The target is a bacterial BFN domain-containing protein.

Target sequence: MEQELMEVKVMGIVVDAKASNPVVVLVDLHGQKALPIWIGVFEAEAISRGLEDVVTLRPMTHDLLKQILDTLHTSLTRVVINDIKENTFFAKLHFNVEGKELIVDSRPSDAIALAVRVKAPIFITQSVVEATKHLGLLASRFLNEQDELKAIIEDMNPEDFGDFKM

Starting minibinder: DDDDDDVIFSRGNFRIYRLPGGTYVLQIQPGDDSDDFSDNLRSAFKDLAELYLALAADDDDDDNDDDAELLFEVLLMIYAILNSQ

Predicted starting complex, target first:
Amino acid sequence: MEQELMEVKVMGIVVDAKASNPVVVLVDLHGQKALPIWIGVFEAEAISRGLEDVVTLRPMTHDLLKQILDTLHTSLTRVVINDIKENTFFAKLHFNVEGKELIVDSRPSDAIALAVRVKAPIFITQSVVEATKHLGLLASRFLNEQDELKAIIEDMNPEDFGDFKM
Amino acid sequence: DDDDDDVIFSRGNFRIYRLPGGTYVLQIQPGDDSDDFSDNLRSAFKDLAELYLALAADDDDDDNDDDAELLFEVLLMIYAILNSQ
């Protein structure tokens, strides 16, 4: 049986038109640890549409999946991002089918897209957290110390910052 | 309704949207700079950090408090990505 689970939510999505490599960022409920996951453009759009509760004339793929689950009296109870192998994240969908639990492998992007539509909680195993970097308690530094934020900026890009003439 | 815009900030090569429910989308637009995602993201972080610092220096806090808080959340998101690399 597994390690402790950390509940997360979607913090945001970063899209770079030139790179075509969107990133979804998951964050724990206390805002202290973050997990960026590189996903595809269509998957990022699916997550965004689910978060917006966008209603379209025809159901898109993840809307159709939700409709199929509803029709079959099946509910998604939770999503668990449970493994990383060779820089690829793996997820499990936990379903309740009339009182019986069924578990299905999924890409994290599809799991997240479905979870946001049905409002299911998303979790990450501790082993995934330990295998990836995470964001520490930086919020108080940024809010309290302009010099610390300026130092972080300089450390990220130490070459020419251009002219600081203001 | 009263601000039916999805775009919260637009500066240079980037735009920030806030989706219903509070999720942020940062779009980095094409430019003459780098095709490298990390370089573009560092540039966005620097520009957004300068905006945040300017808002924090303005002691007339009207709608700037909401914008500053939102910008701060986007900065944390970008920082998480940069530190994961």
């Amino acid at each position: 049986m597994e390690q402790e689970l950390m509940e997360v939510k979607v913090m945001g999505i970063v899209v770079d038109a030139k790179a075509s490599n969107p990133v979804v960022v998951l964050v724990d409920l206390h805002g202290q640890k973050a997990l960026p996951i590189w996903i595809g453009v269509f998957e990022a759009e699916a997550i965004s549409r689910g978060l917006e509760d966008v209603v379209t004339l025809r159901p898109m793929t993840h809307d159709l999946l939700k409709q199929i689950l509803d029709t079959l009296h099946t509910s998604l109870t939770r999503v668990v991002i449970n493994d990383i192998k060779e820089n690829t994240f793996f997820a499990k969908l936990h379903f309740n089918v009339e009182g019986k639990e069924l578990i299905v492998d999924s890409r994290p992007s599809d799991a997240i897209a479905l979870a946001v539509r049905v409002k299911a909680p998303i979790f990450i195993t501790q082993s995934v957290v330990e295998a990836t970097k995470h964001l520490g308690l930086l919020a108080s530094r940024f809010l309290n110390e302009q010099d610390e934020l300026k130092a972080i900026i300089e450390d990220m890009n130490p070459e020419d910052f251009g002219d600081f003439k203001m | 309704d009263d601000d039916d815009d999805d775009v919260i900030f637009s500066r240079g090569n980037f735009r920030i949207y806030r989706l219903p429910g509070g999720t942020y989308v940062l779009q980095i637009q094409p430019g003459d700079d780098s095709d490298d995602f990390s370089d573009n993201l560092r540039s966005a972080f620097k520009d957004l950090a300068e905006l945040y610092l300017a808002l924090a220096a303005d002691d007339d806090d009207d709608d700037n408090d909401d914008d500053a808080e939102l910008l701060f959340e986007v900065l944390l998101m970008i920082y998480a990505i940069l530190n994961s690399q």

Every structure and every effect on binding described here comes from computer prediction, not from measurement.

What happens when the binder's leucine 41 and tyrosine 79 both change to alanine?

Result: The mutant scores far below the starting design, which remains the baseline. Leu41, in the binder's second helix, only grazes target Val14, and alanine loses that touch. Tyr79, in the third helix, packs against target Leu135, Leu138 and Ile152, whereas Ala79 meets Leu138 and Phe142. Lost hydrophobic bulk may be responsible, but the cost cannot be assigned to either position.

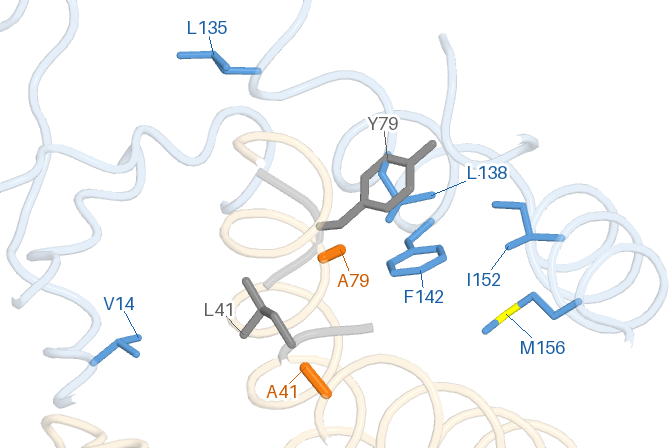
Tyrosine 79 and leucine 41 to alanine, with old side chains gray, new ones orange and target residues, including Val14, Leu138 and Phe142, blue. Here and below, any dashes link polar atoms that lie close in one sampled model; a bond that most other predictions lack is treated as absent in the text.

How does the binder fare with leucine 19 to glutamine, valine 25 to alanine and aspartate 33 to glutamate?

Result: Predicted affinity falls. On the binder's second strand, Leu19 rests against target Ser48, Leu51 and Glu52. Glutamine hydrogen-bonds to Ser48 and Glu52 but leaves Leu51, perhaps a poor trade because polar groups must shed water to pair up. Binder positions 25 and 33 have little target contact before or after.

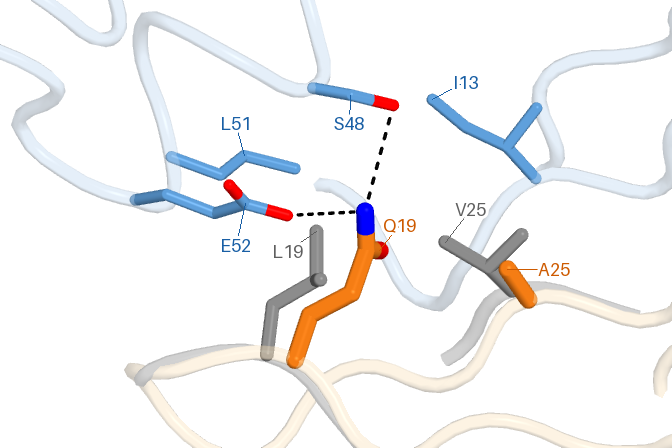
Leucine 19 to glutamine and valine 25 to alanine, with target Ile13, Ser48, Leu51 and Glu52.

What follows from tyrosine 24 to phenylalanine together with phenylalanine 37 to methionine?

Result: The modelled interface improves, and this mutant becomes the baseline. Position 24, on the binder's third strand, keeps its backbone hydrogen bonds to target Met11 and Ile13. In the second helix, Met37 still covers target Val14, Asp16 and Ala19 but gives up Val23. A flexible methionine may settle more easily here, though the contacts reveal no clear source for the gain.

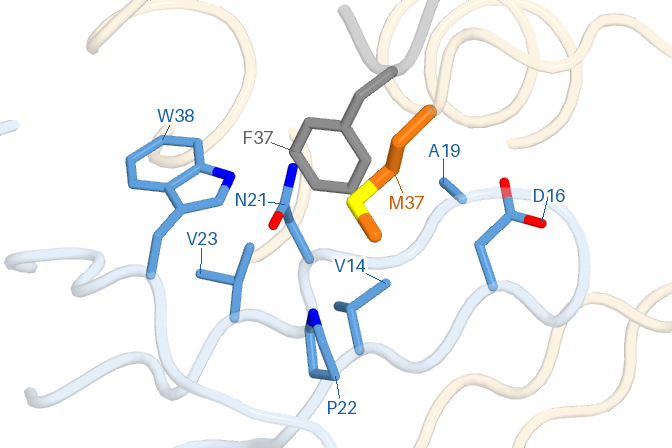
Phenylalanine 37 to methionine, with target Val14, Asp16, Ala19 and Val23.

What is the effect of threonine 23 to aspartate with tyrosine 52 to asparagine?

Result: The predicted effect is strongly negative. Binder Thr23 hydrogen-bonds to the backbone of target Val10 and packs against Val10, Gly12 and Leu51. Aspartate keeps only glancing contact, and neighboring Phe24 loses its backbone bond to target Met11. A carboxylate probably suits this nonpolar spot poorly. Asn52 still meets target Leu149, as tyrosine does, but may share the blame.

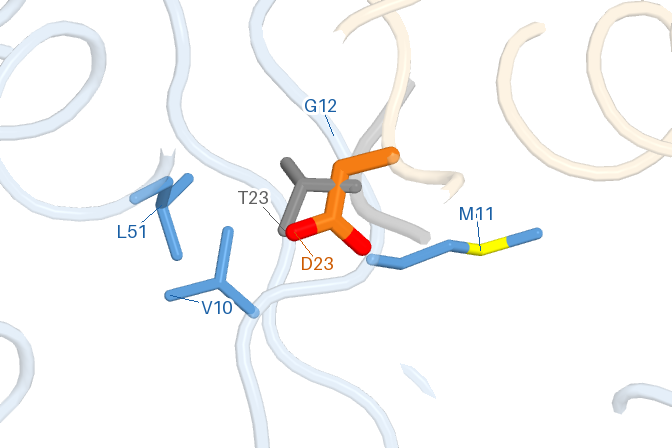
Threonine 23 to aspartate, with target Val10, Met11, Gly12 and Leu51.

Next come phenylalanine 24 to histidine, proline 30 to glutamine and tyrosine 79 to isoleucine. How do they compare?

Result: This mutant scores below the baseline. His24 preserves the strand pairing, while Gln30, in a loop, loosens proline's contact with target Ala17. Position 79 moves from target Ile152 and Met156 to Leu138, Phe142 and Phe164. Binder Phe45 and Tyr52 also lose target Leu149, so disturbed helix packing may contribute.

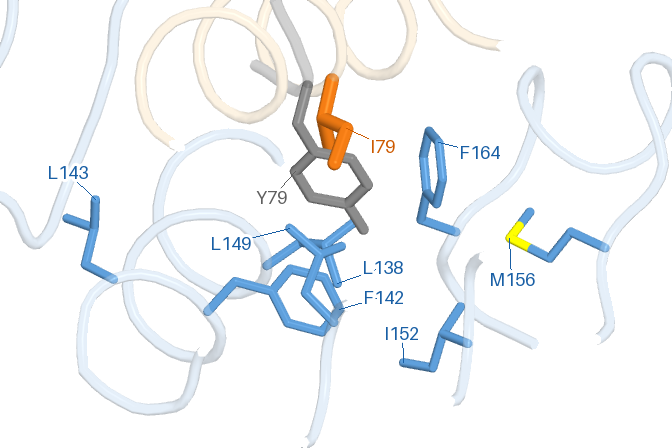
Tyrosine 79 to isoleucine, with target Leu138, Phe142, Ile152, Met156 and Phe164.

What about isoleucine 28 to leucine, glutamate 73 to glutamine and tyrosine 79 to alanine?

Result: Predicted affinity rises, and all three replacements enter the baseline. Leu28, on the third strand, retains the backbone bonds to target Val15 and Ala17 and the packing on Asp16, and now reaches Val14. Its different branching may fit that hydrophobic patch better. Position 73 just brushes target Met11 either way, and Ala79 has no lasting target contact. Tyr79 is therefore dispensable in this setting, which raises the suspicion that losing Leu41 matters in the first mutant.

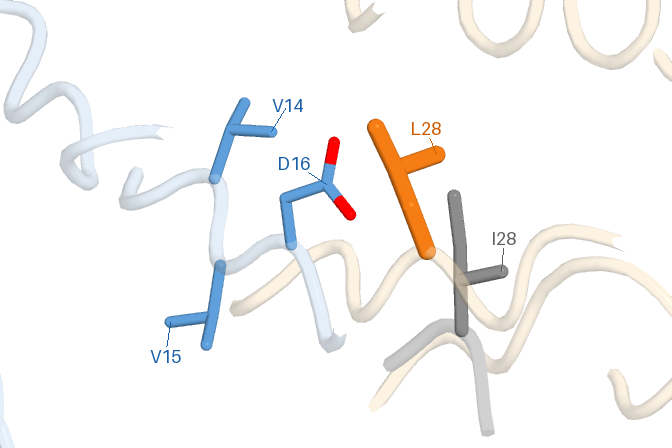
Isoleucine 28 to leucine, with target Val14, Val15 and Asp16.

Where do leucine 19 to lysine, threonine 23 to serine and methionine 37 to phenylalanine lead?

Result: Predicted affinity is about unchanged, so the baseline stays. Lys19 trades packing on target Leu51 and Glu52 for a hydrogen bond to Ser48 and a salt bridge with Glu52. Ser23 keeps the bond to target Val10 but not the packing. Phe37 extends from target Val14 to Asp16, Ala19 and Val23. Gains and losses may cancel, or each may be small.

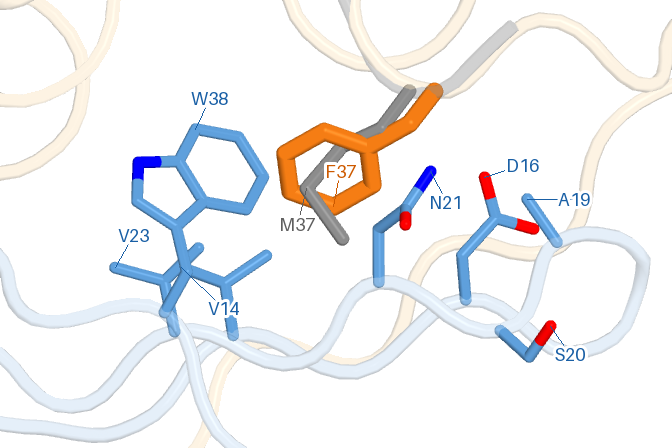
Methionine 37 to phenylalanine, with target Val14, Asp16, Ala19 and Val23.

What does threonine 23 to serine do when paired with glutamine 29 to isoleucine?

Result: The mutant scores roughly level with the baseline and is not kept. Loop position 29 has no stable target contact in either form. Serine again holds the backbone of target Val10 without packing on it. Set beside the aspartate mutant, this suggests that threonine's hydroxyl matters more than its methyl group.

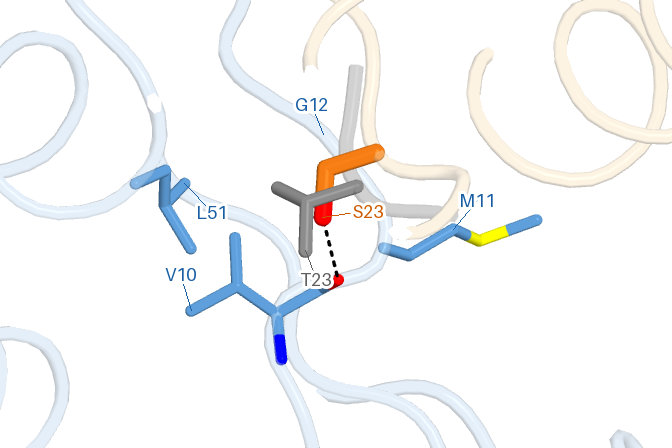
Threonine 23 to serine, with target Val10, Met11, Gly12 and Leu51.

How does the design respond to glycine 21 to serine and serine 84 to alanine?

Result: The pair is expected to hurt binding. Ser21, in a binder loop, gains contact with target Leu51 as neighboring Pro20 loses it. Position 84, in the third helix, sits against target Pro36 before and after. The contacts offer little explanation, although the loop may need glycine's backbone freedom.

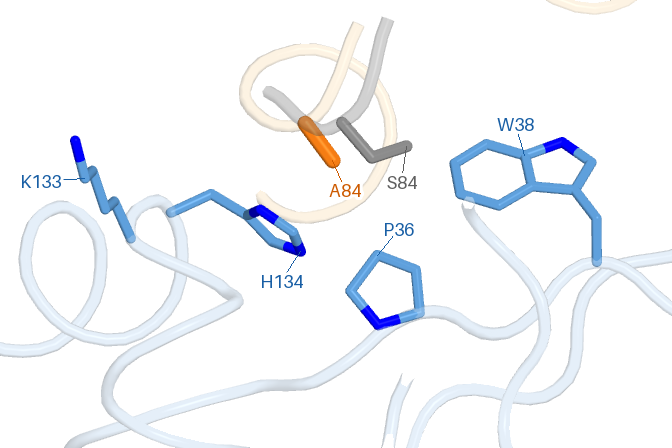
Serine 84 to alanine, with target Pro36, Trp38, Lys133 and His134.

What happens when leucine 26 and arginine 42 each change to phenylalanine?

Result: The modelled interface deteriorates sharply. Phe26 keeps leucine's backbone bonds to target Ile13 and Val15 and its packing on Val14. Phe42 reaches target Met156 and Pro158, where arginine makes no consistent contact. However, binder Phe24 stops packing on target Met11 and Gly12. The ring at 26 may crowd the paired strands, and added contacts evidently do not guarantee a better prediction.

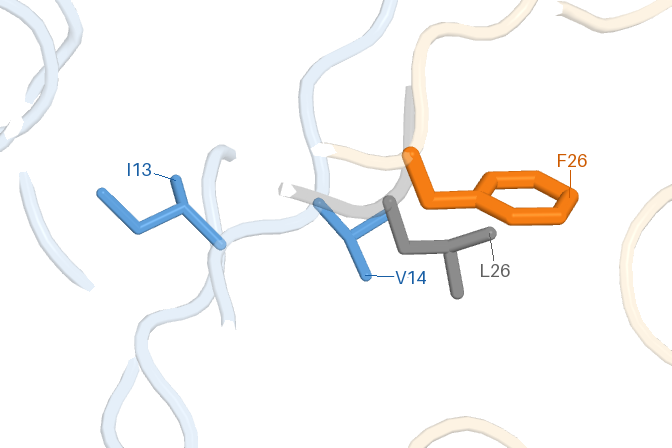
Leucine 26 to phenylalanine, with target Ile13 and Val14.

What comes of leucine 41 to valine, leucine 53 to lysine and phenylalanine 72 to isoleucine?

Result: Predicted affinity drops, and the binder shifts on the target. Leu53, in the second helix, lies against target Gln146, Leu149 and Lys150. Lysine instead packs on Ile153 and Glu154 and hydrogen-bonds to the Met156 backbone. Position 72 moves from target Phe142 to Gln146 and Lys150, while position 41 still skims Val14. Losing the original hydrophobic contacts plausibly lets the helices slide.

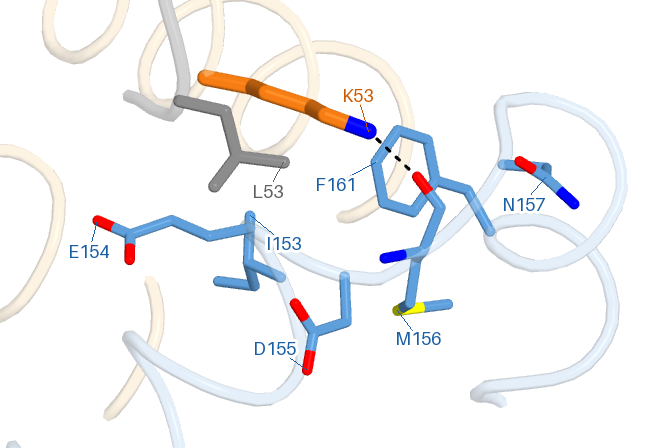
Leucine 53 to lysine, with the old binder laid onto the new pose and target Ile153, Glu154 and Met156 drawn.

How do glutamate 50 to asparagine, leucine 53 to isoleucine and glutamine 85 to arginine affect the binder?

Result: Their predicted effect is negative. Ile53 only brushes target Gln146 and Ile153, losing leucine's firmer seat. Positions 50 and 85 are marginal to the interface in both forms. Since isoleucine is also hydrophobic, shape probably counts at 53: a side chain that branches next to the backbone may not reach as well.

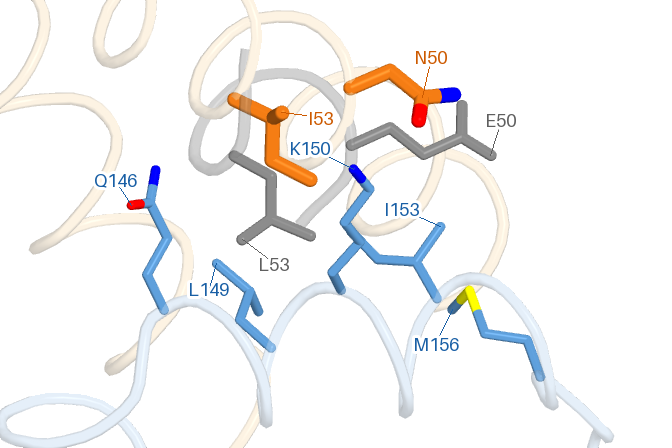
Leucine 53 to isoleucine and glutamate 50 to asparagine, with target Gln146, Leu149, Lys150 and Ile153.

What do proline 20 to histidine, serine 34 to tyrosine and asparagine 40 to tyrosine bring?

Result: The mutant lands well below the baseline. His20 keeps proline's contact with target Glu52 but loses Leu51. Neither tyrosine finds a firm partner, and binder Leu28 comes away from target Asp16. These modest changes do not fully explain so large a drop, though the rings add bulk without useful packing.

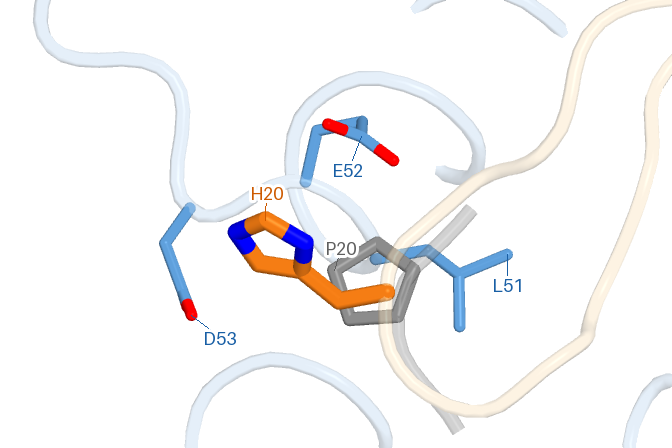
Proline 20 to histidine, with target Leu51, Glu52 and Asp53.

What is the outcome of leucine 53 to aspartate with leucine 75 to phenylalanine?

Result: The modelled interface deteriorates. Asp53 abandons target Gln146 and Leu149 and scarcely reaches Lys150, forming no salt bridge despite the opposite charge. Phe75, in the third helix, packs on target Leu149 and Ile153, where leucine only grazes Phe142. That does not rescue the mutant, consistent with position 53 needing leucine's reach and nonpolar surface.

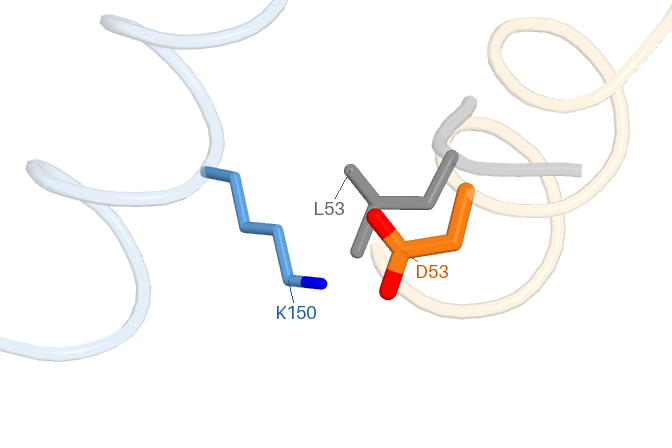
Leucine 53 to aspartate, with the old binder laid onto the new pose and target Lys150 drawn.

What follows from methionine 77 to isoleucine and isoleucine 81 to alanine?

Result: Predicted affinity falls steeply, and the binder moves. Both residues point from the third helix onto the target's sheet. Ile77 keeps target Met11, Gly12 and Val14 but loses Val25. Ala81 keeps Val14 while losing Val23, Val25 and Trp38. The shorter side chains probably leave this hydrophobic surface underfilled, and binder Thr23 also loses its bond to target Val10.

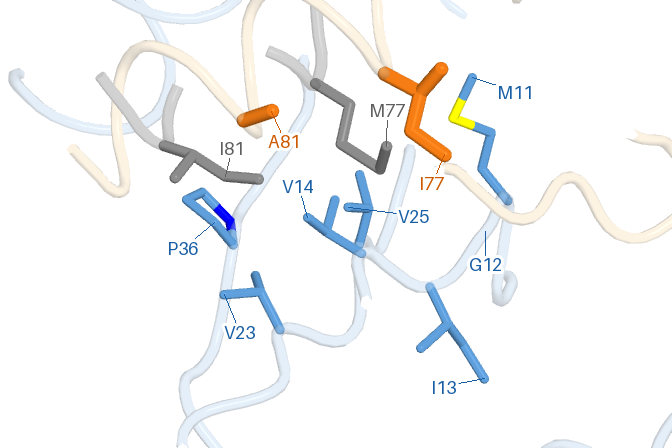
Methionine 77 to isoleucine and isoleucine 81 to alanine, with target Met11, Gly12, Val14, Val23 and Val25.

The best design overall carries tyrosine 24 to phenylalanine, isoleucine 28 to leucine, phenylalanine 37 to methionine, glutamate 73 to glutamine and tyrosine 79 to alanine. It scores above the start, and its interface is predicted with confidence.

Final sequence: DDDDDDVIFSRGNFRIYRLPGGTFVLQLQPGDDSDDMSDNLRSAFKDLAELYLALAADDDDDDNDDDAELLFQVLLMIAAILNSQ

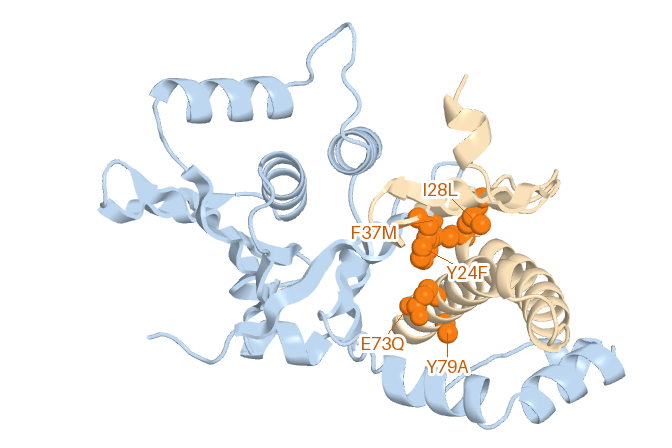
The final complex, with the target pale blue, the binder pale orange and side chains that differ from the start as orange spheres.

For this target, the predictions favor a binder strand whose positions 24, 26 and 28 pair through the backbone with target Ile13, Val15 and Ala17. Leucines at 26 and 28 cover target Val14, methionine or phenylalanine at 37 joins them, and threonine or serine at 23 bonds to target Val10. Binder Leu19 and Pro20 meet target Leu51 and Glu52. From the helices, the predictions favor sizeable hydrophobic side chains: Met77 and Ile81 on the target's sheet, and Phe45, Leu53, Phe72 and Leu76 against target Leu138, Phe142 and Leu149. Position 79 can be small.

Because replacements come in groups, individual verdicts remain inferences. With that caution, the predictions argue against aspartate at 23, a ring at 26, charge or early branching at 53, shortening 77 and 81 together, and added bulk that finds nothing to pack against.